Replacements in a minibinder against a PIN domain-containing protein from Sphingomonadales

The binder covered a largely helical surface of the target, where leucines, alanines and an isoleucine formed a nonpolar patch bordered by charged side chains. All structures and outcomes described here were predicted by computation, and none was measured in an assay.

Target sequence: MTSFVDTSVLFELLETDAKDHQWCRDHIAKAKALGPVFVSDAAYSELSYGMKSVAEVDEAISALALARCGYTDAALFRAAKAFRKYKEENKGPKEGVLPDFFIGALAETEKKPLITRDTKKVSTYFPDLEIISPGS

Starting binder sequence: HMSRSERRQAALEGYKEPSRGDAPGEQLARRARAADPEHARFLRRLARVADDLFDAFEREIEKL

Computed backbone of the complex, before any changes:
Amino acid sequence: MTSFVDTSVLFELLETDAKDHQWCRDHIAKAKALGPVFVSDAAYSELSYGMKSVAEVDEAISALALARCGYTDAALFRAAKAFRKYKEENKGPKEGVLPDFFIGALAETEKKPLITRDTKKVSTYFPDLEIISPGS
Amino acid sequence: HMSRSERRQAALEGYKEPSRGDAPGEQLARRARAADPEHARFLRRLARVADDLFDAFEREIEKL
């Protein structure tokens, strides 16, 4: 059984004194015992924010024994529709397309669980998505 | 339907990296010795995290 991991969990994992570090480590390890754990392109891009090169990002992903999963047309379309619904229901200053919607859409359309620390938007806009999070 | 032993072996092979016999973070720790200070700090942390994650993974496959 495969699963996806988002950037919030990856950042927490990579920071050893973070509040949820141990939870993230243990649940990634648990997921890996059941099958591959995927990093989407959106999560890759967010992870890259603090790194010096593509090689460093690839090294981190390899060292953590994570796999990559690219985007499908279905996931891209779903992300746009979820984000549009979000903007219509939350009438404030316009925000761009958030990585959370890209990450949630890929996991939902692939019918795989998402390991995340940020559940509010994902659970609301991807109701068929299985979420694994602290406090769930 | 796979046996417990077969599930454990498949999970180990899926993790893959022990093919060289080194701890998962050993190469990163060696590279940190040659890196600039900020990058060396990152590489050492990554090496520790990778080893810790593998140890946690080993505990999880014992539960399968």

The binder's third helix supplied most of the starting interface, laying L46, V49, A50, L53 and F57 along the patch. Around the edge, binder R31, D36, R45 and D52 formed salt bridges with target E59, K52, E15 and R25, respectively. Each candidate carried replacements in the binder and was compared with the incumbent, the highest-ranking design up to that point. Replacements were carried forward only when a candidate became the incumbent.

Candidate 1. L53Y/A56G ranked far lower than the starting design. In the third helix, binder L53 had nestled among target R25, I28, A29 and L64, with binder A56 also resting against R25. The candidate could not be placed reliably on the target, so its contacts were unknown. Tyrosine may have been too large for the site, and glycine may have weakened the helix.

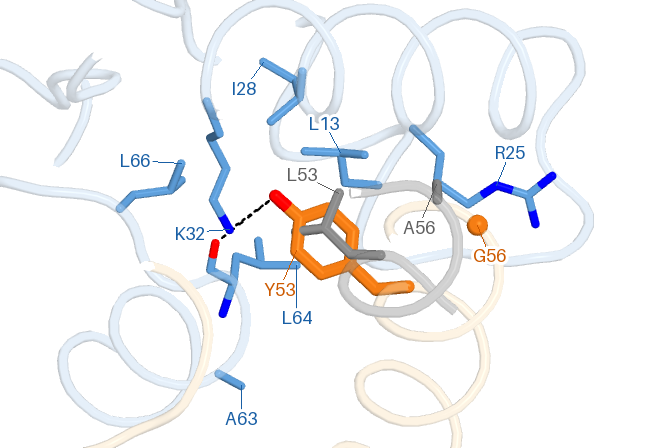
L53Y/A56G near target R25, I28 and L64, with old side chains in gray, new ones in orange and target residues in blue. Throughout, dashed lines are the polar contacts of just the one model drawn; the discussion ignores those that don't recur across predictions.

Candidate 2. V49L/D52Y left the ranking essentially unchanged. Binder V49 had touched target L13, and the longer leucine reached L14 and L64 as well. One turn along the third helix, tyrosine gave up the salt bridge from D52 to target R25 and only grazed that arginine. The added nonpolar contact may have offset the lost charge pair.

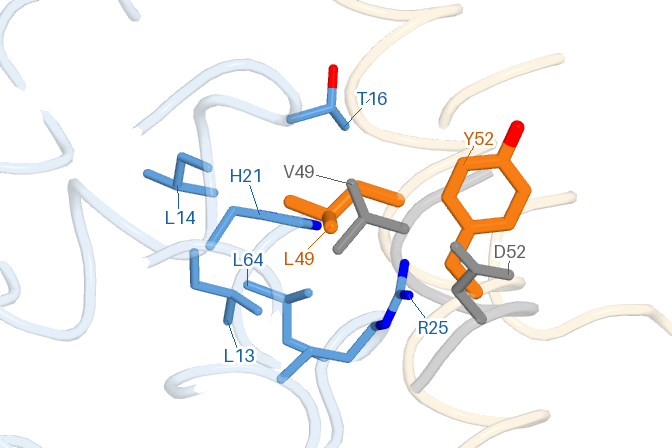
V49L/D52Y with target L13, L14, R25 and L64.

Candidate 3. Y15E/L28P gave a predicted loss. Y15, in the binder's first helix, had lain against target K32 and A65, and L28, in the second, against target E59. Neither new residue held a contact, and the salt bridge from binder R31 to E59 disappeared. Proline lacks the backbone hydrogen that a helix needs, so it may have disturbed the segment carrying R31.

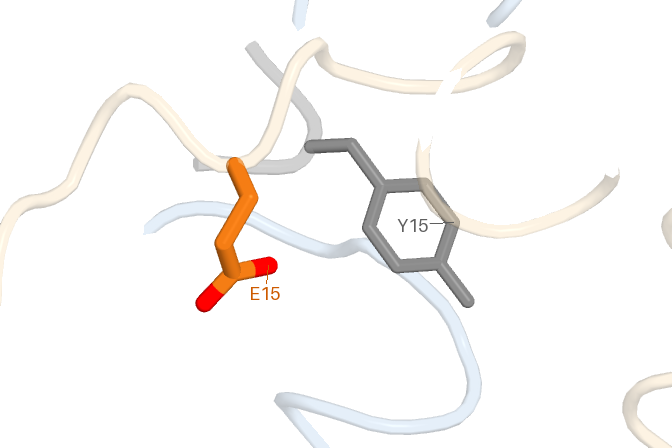
Y15E, with the old binder overlaid on the new pose and no target residue near enough to draw.

Candidate 4. Y15K/R45Y came out about level with the incumbent. Lysine lost the contacts of Y15 with target K32 and A65. In the third helix, Y45 exchanged the arginine's salt bridge to target E15 for contact with L14 and T16, including hydrogen bonds to their backbone. Either the two effects cancelled or both were small.

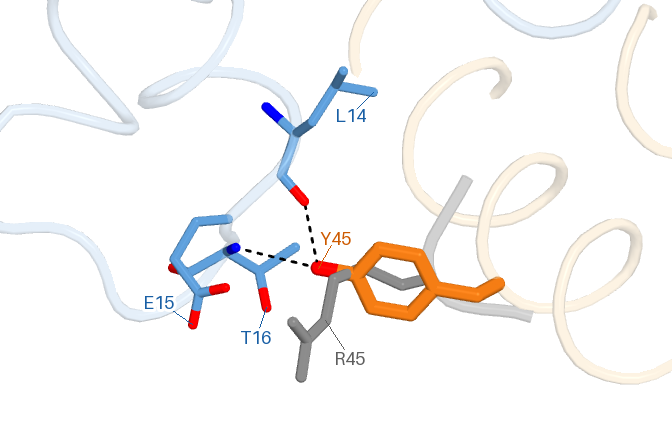
R45Y beside target L14, E15 and T16.

Candidate 5. For Y15L/A50T, the predicted effect was negative. Leucine did not maintain the tyrosine's contacts with target K32 and A65, and binder A11 left target A33. T50, in the third helix, still met target A63 as the alanine had. Since candidate 4 had shed the same first-helix contacts without a net penalty, a branched, polar threonine at this close approach was a plausible cause, though it was not tested alone.

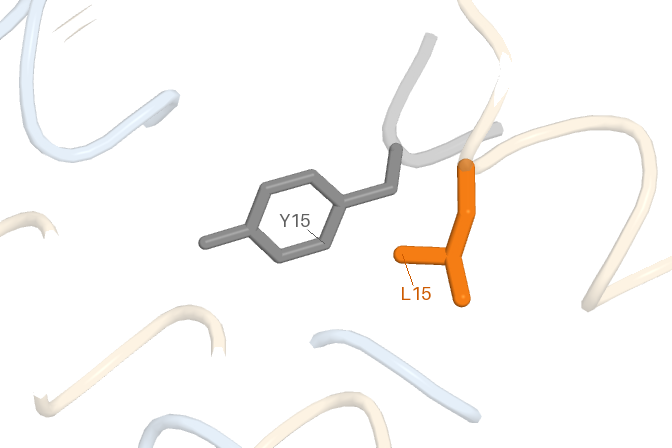
Y15L, with the old binder superimposed on the new pose and no target residue within drawing range.

Candidate 6. Y15F/E60W was predicted to destabilize the complex. Phenylalanine kept the ring against target K32 and A65. Near the end of the third helix, W60 retained the glutamate's contacts with target A29 and K30 and added a hydrogen bond to the backbone of D26. These contacts did not explain the loss, although removing a negative charge beside K30 may have contributed.

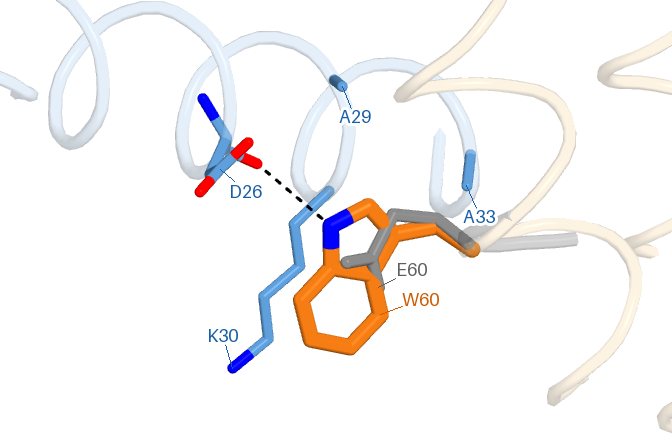
E60W with target D26, A29 and K30.

Candidate 7. A11G/R59L made no appreciable difference to the prediction. In the first helix, glycine lost the alanine's contact with target A33 and merely brushed target R68, while binder Y15 slipped off target K32. Binder R59, in the third helix, had sat near the like charge of target R25, and leucine there made no lasting contact. Any relief from that repulsion brought no net benefit in this pairing.

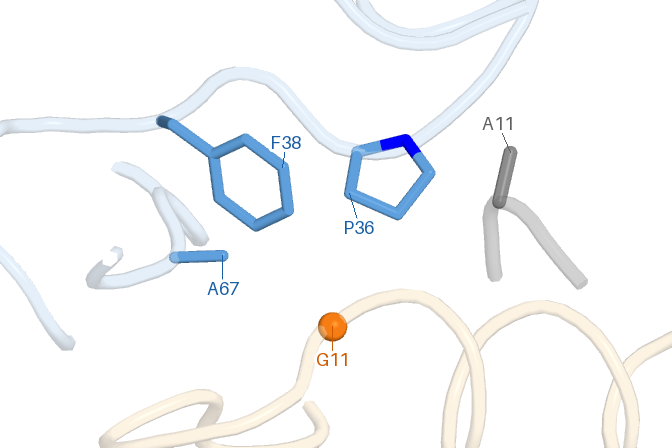
A11G near target P36, F38 and A67, with the old binder overlaid on the new pose.

Candidate 8. A50F/D52S came out behind in the prediction. Despite its bulk, F50 touched only target A63, as the alanine had. S52 reduced the salt bridge with target R25 to a hydrogen bond, and binder H39 moved from target E56 to E59. Crowding at position 50 could have nudged the third helix, and the weaker pairing with R25 may have added to the cost.

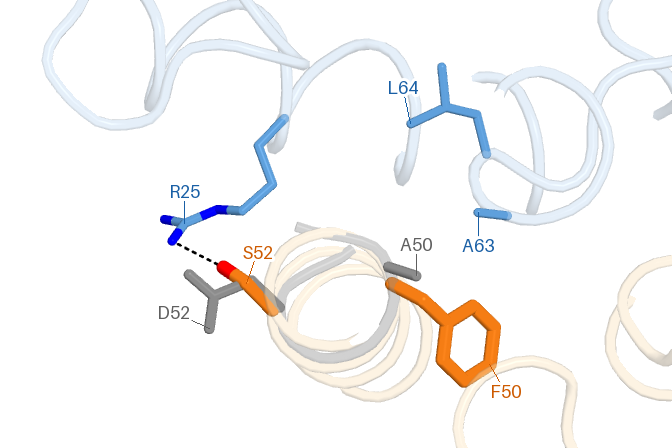
A50F/D52S with target R25, A63 and L64.

Candidate 9. V49P/A50I ranked lower than the incumbent. Proline left the valine's partner, target L13, for L14 and T16, while isoleucine touched target L64 as well as A63. Binder R45 lost its salt bridge to target E15, and H39 again switched from target E56 to E59. A proline in mid-helix beside a bulkier residue at 50 probably changed how the helix sat.

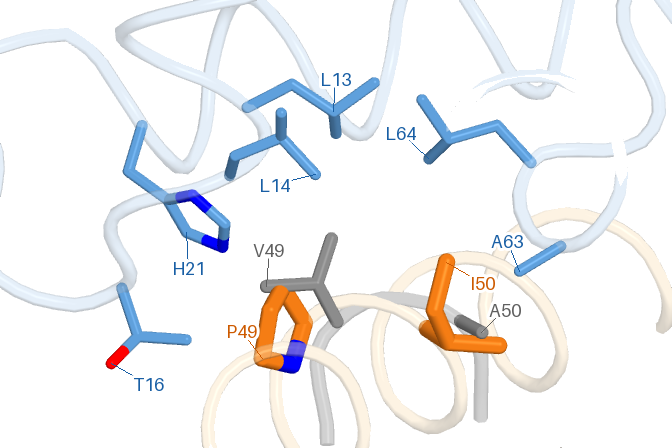
V49P/A50I among target L13, L14, T16, A63 and L64.

Candidate 10. A11P/Y15F produced neither a predicted gain nor a loss, although the pose shifted. P11 lost the alanine's contact with target A33, and the ring at 15 moved from target K32 and A65 to P36 and A67. Binder R4 reached target D73, and binder R8 met target Y71 and T72. The first helix appeared to have more than one comparable resting place.

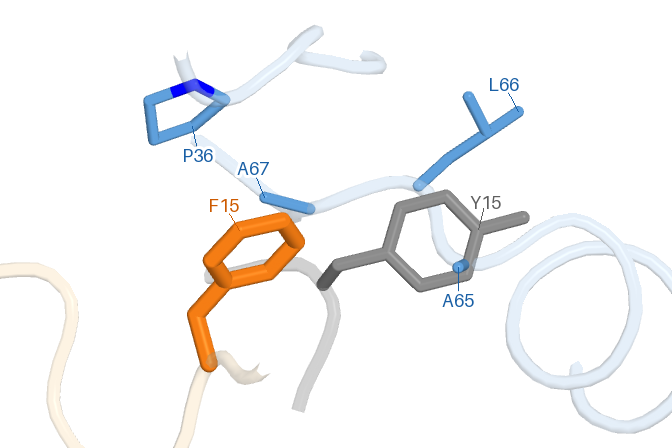
Y15F near target P36, A65 and A67, with the old binder superimposed on the new pose.

Candidate 11. The predicted effect of V49Y/L53V was negative. Y49 left target L13 for L14 and H21 and formed a hydrogen bond to the L14 backbone, while binder R45 lost its salt bridge to target E15. V53 touched only target L13, giving up the leucine's contacts with R25, I28, A29 and L64. Together with candidate 1, this suggested that the site suited leucine's size and shape, though both candidates carried a second replacement.

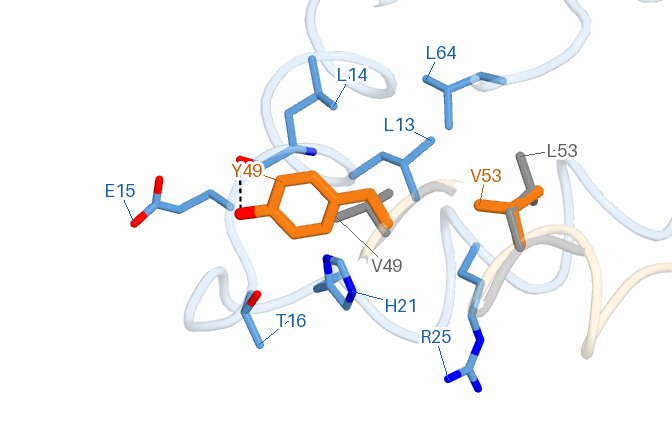
V49Y/L53V with target L13, L14, H21, R25 and L64.

Candidate 12. A50G/E60R ranked about even with the incumbent. Glycine kept only a faint contact with target A63, which binder P24 now touched. R60 lay against target K30 and A33, where the glutamate had met A29 and K30, and so placed a positive charge beside the lysine. The neutral result suggested that position 50 tolerated shrinking better than growing, and that a negative charge at 60 was dispensable.

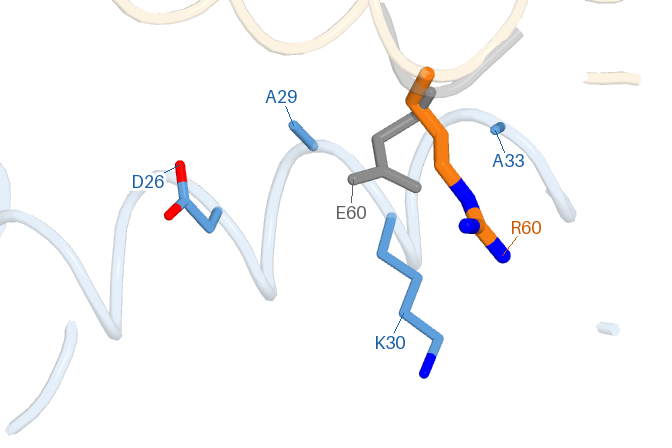
E60R with target A29, K30 and A33.

Candidate 13. Q27R/H39L gave a predicted gain and became the incumbent. Binder Q27, in the second helix, had made no persistent contact, whereas arginine came just within reach of target E59, an opposite charge. In the third helix, L39 gave up the histidine's hydrogen bond and contact with target E56 and leaned against K52, whose long side chain offers a nonpolar surface. Binder L28 also gained target A60, and binder L46 traded target A63 for L14. Charge attraction and better nonpolar fit could both have helped, but their shares were not separated.

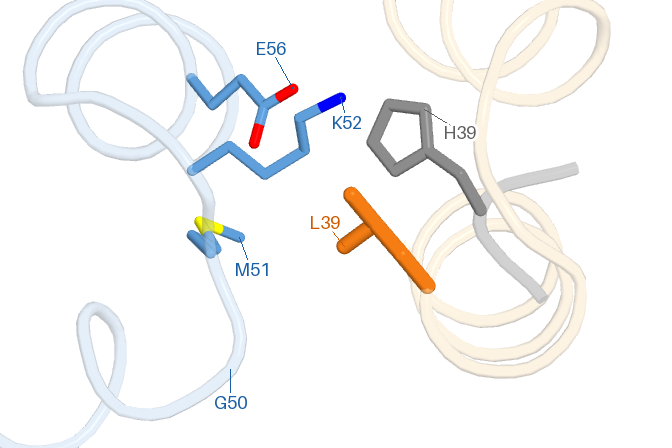
H39L with target M51, K52 and E56.

Candidate 14. R30F/A40S fell behind the new incumbent in the prediction. Neither position 30, in the second helix, nor position 40, in the third, held a target contact before or after. Elsewhere, binder L28 lost target A60 and A63, and a new salt bridge from binder E38 to target K52 was evidently not enough to compensate. The effect was presumably indirect, perhaps through the way the binder's helices fitted together.

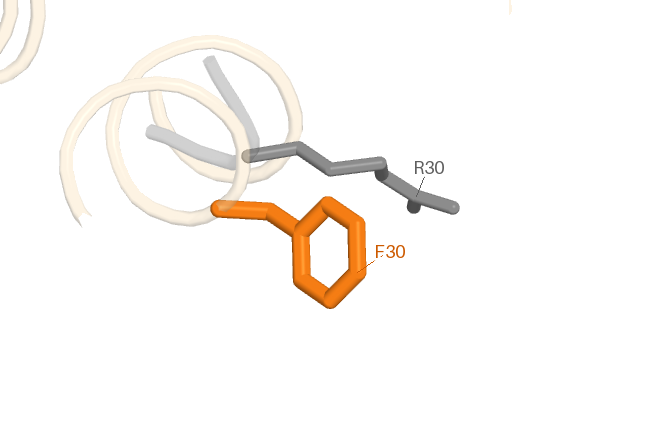
R30F, with the old binder overlaid on the new pose and no target residue close enough to show.

Candidate 15. E38S/A40S was predicted to destabilize the complex. Both third-helix positions stayed clear of the target, yet binder L28 lost target A60, and binder R45 and L46 both let go of target L14, with L46 gaining L64. Serine favors helices less than glutamate or alanine does, so two close together may have loosened this end of the helix.

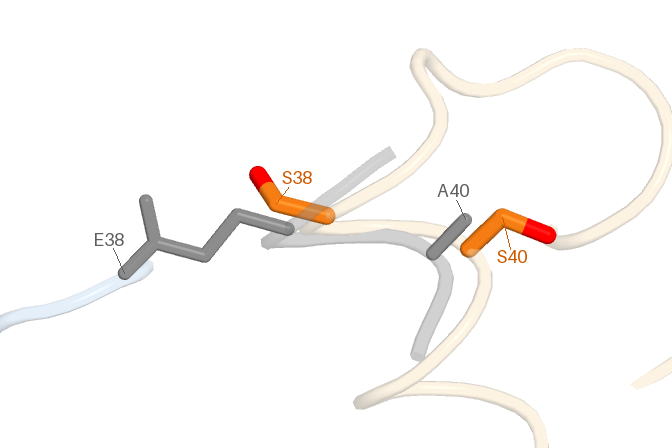
E38S/A40S, with no target residue near enough to draw.

Candidate 16. P18L/A40S came out ahead in the prediction and became the incumbent, retaining Q27R/H39L. Binder P18, in the first helix, had made no stable contact. Leucine settled against target A65 and A67 and formed a hydrogen bond through its backbone to target S62, which binder R20 now touched too. S40 remained away from the target, as the alanine had. The new contacts, and the presence of A40S in two losing candidates, pointed to P18L as the likelier source of the gain, although it was never tested alone.

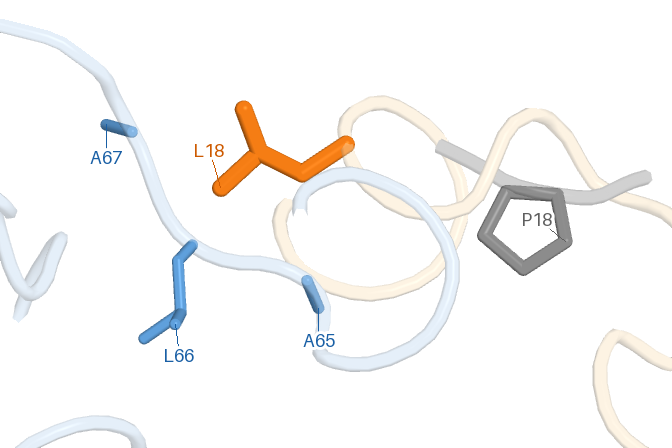
P18L beside target A65, L66 and A67, with the old binder superimposed on the new pose.

Candidate 17. R45Y/F57W produced a large predicted loss. In the incumbent, R45 had formed a hydrogen bond to the backbone of target L14, which tyrosine kept while adding hydrogen bonds to T16 and contact with both residues. In the third helix, W57 retained the phenylalanine's partners, target K32 and A33, bonded to the K32 backbone and extended to A65. Meanwhile binder Y15 lost target K32 and A65, and binder L18 lost target A67. R45Y had appeared in a neutral pair in candidate 4, on the starting design, so the likelier explanation was that the larger tryptophan displaced the first helix.

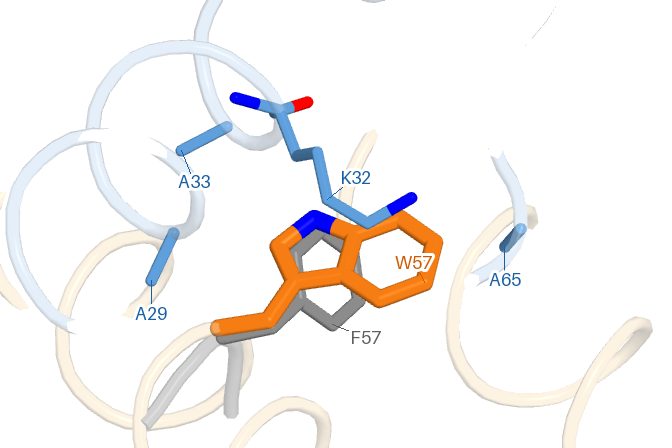
F57W among target A29, K32, A33 and A65.

The best design overall was candidate 16, carrying P18L/Q27R/H39L/A40S. It ranked far higher than the starting design, and its interface was predicted with confidence. In the final model, binder R27 joined R31 in a salt bridge to target E59, and binder L39 lay against target E56.

Final binder sequence: HMSRSERRQAALEGYKELSRGDAPGERLARRARAADPELSRFLRRLARVADDLFDAFEREIEKL

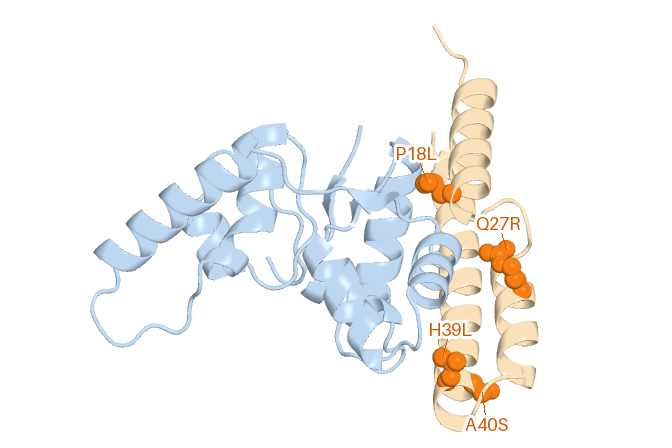
The whole final complex, with the target in pale blue, the binder in pale orange and side chains that differ from the start as orange spheres.

For this target, the predictions favored a closely fitted nonpolar stripe on the binder's third helix. That meant leucine at 53 against target R25, I28, A29 and L64, leucine at 46 against target A60 and L64, valine or leucine at 49 against target L13, a small residue at 50 opposite target A63, and phenylalanine at 57 against target K32 and A33. Around the stripe, they favored leucine at 18 over target A65 and A67, leucine at 39 near target K52 and E56, and arginines at 27 and 31 facing target E59. Binder Y15 and L28 also contributed contacts, though position 15 could vary in some pairings.

The predictions disfavored designs with larger residues at 50, tyrosine or valine at 53, tryptophan at 57 or 60, or proline at 28 or 49, and added hydrogen bonds were no guarantee of a higher rank. Because every replacement was made as one of a pair, these preferences for single positions remained inferences.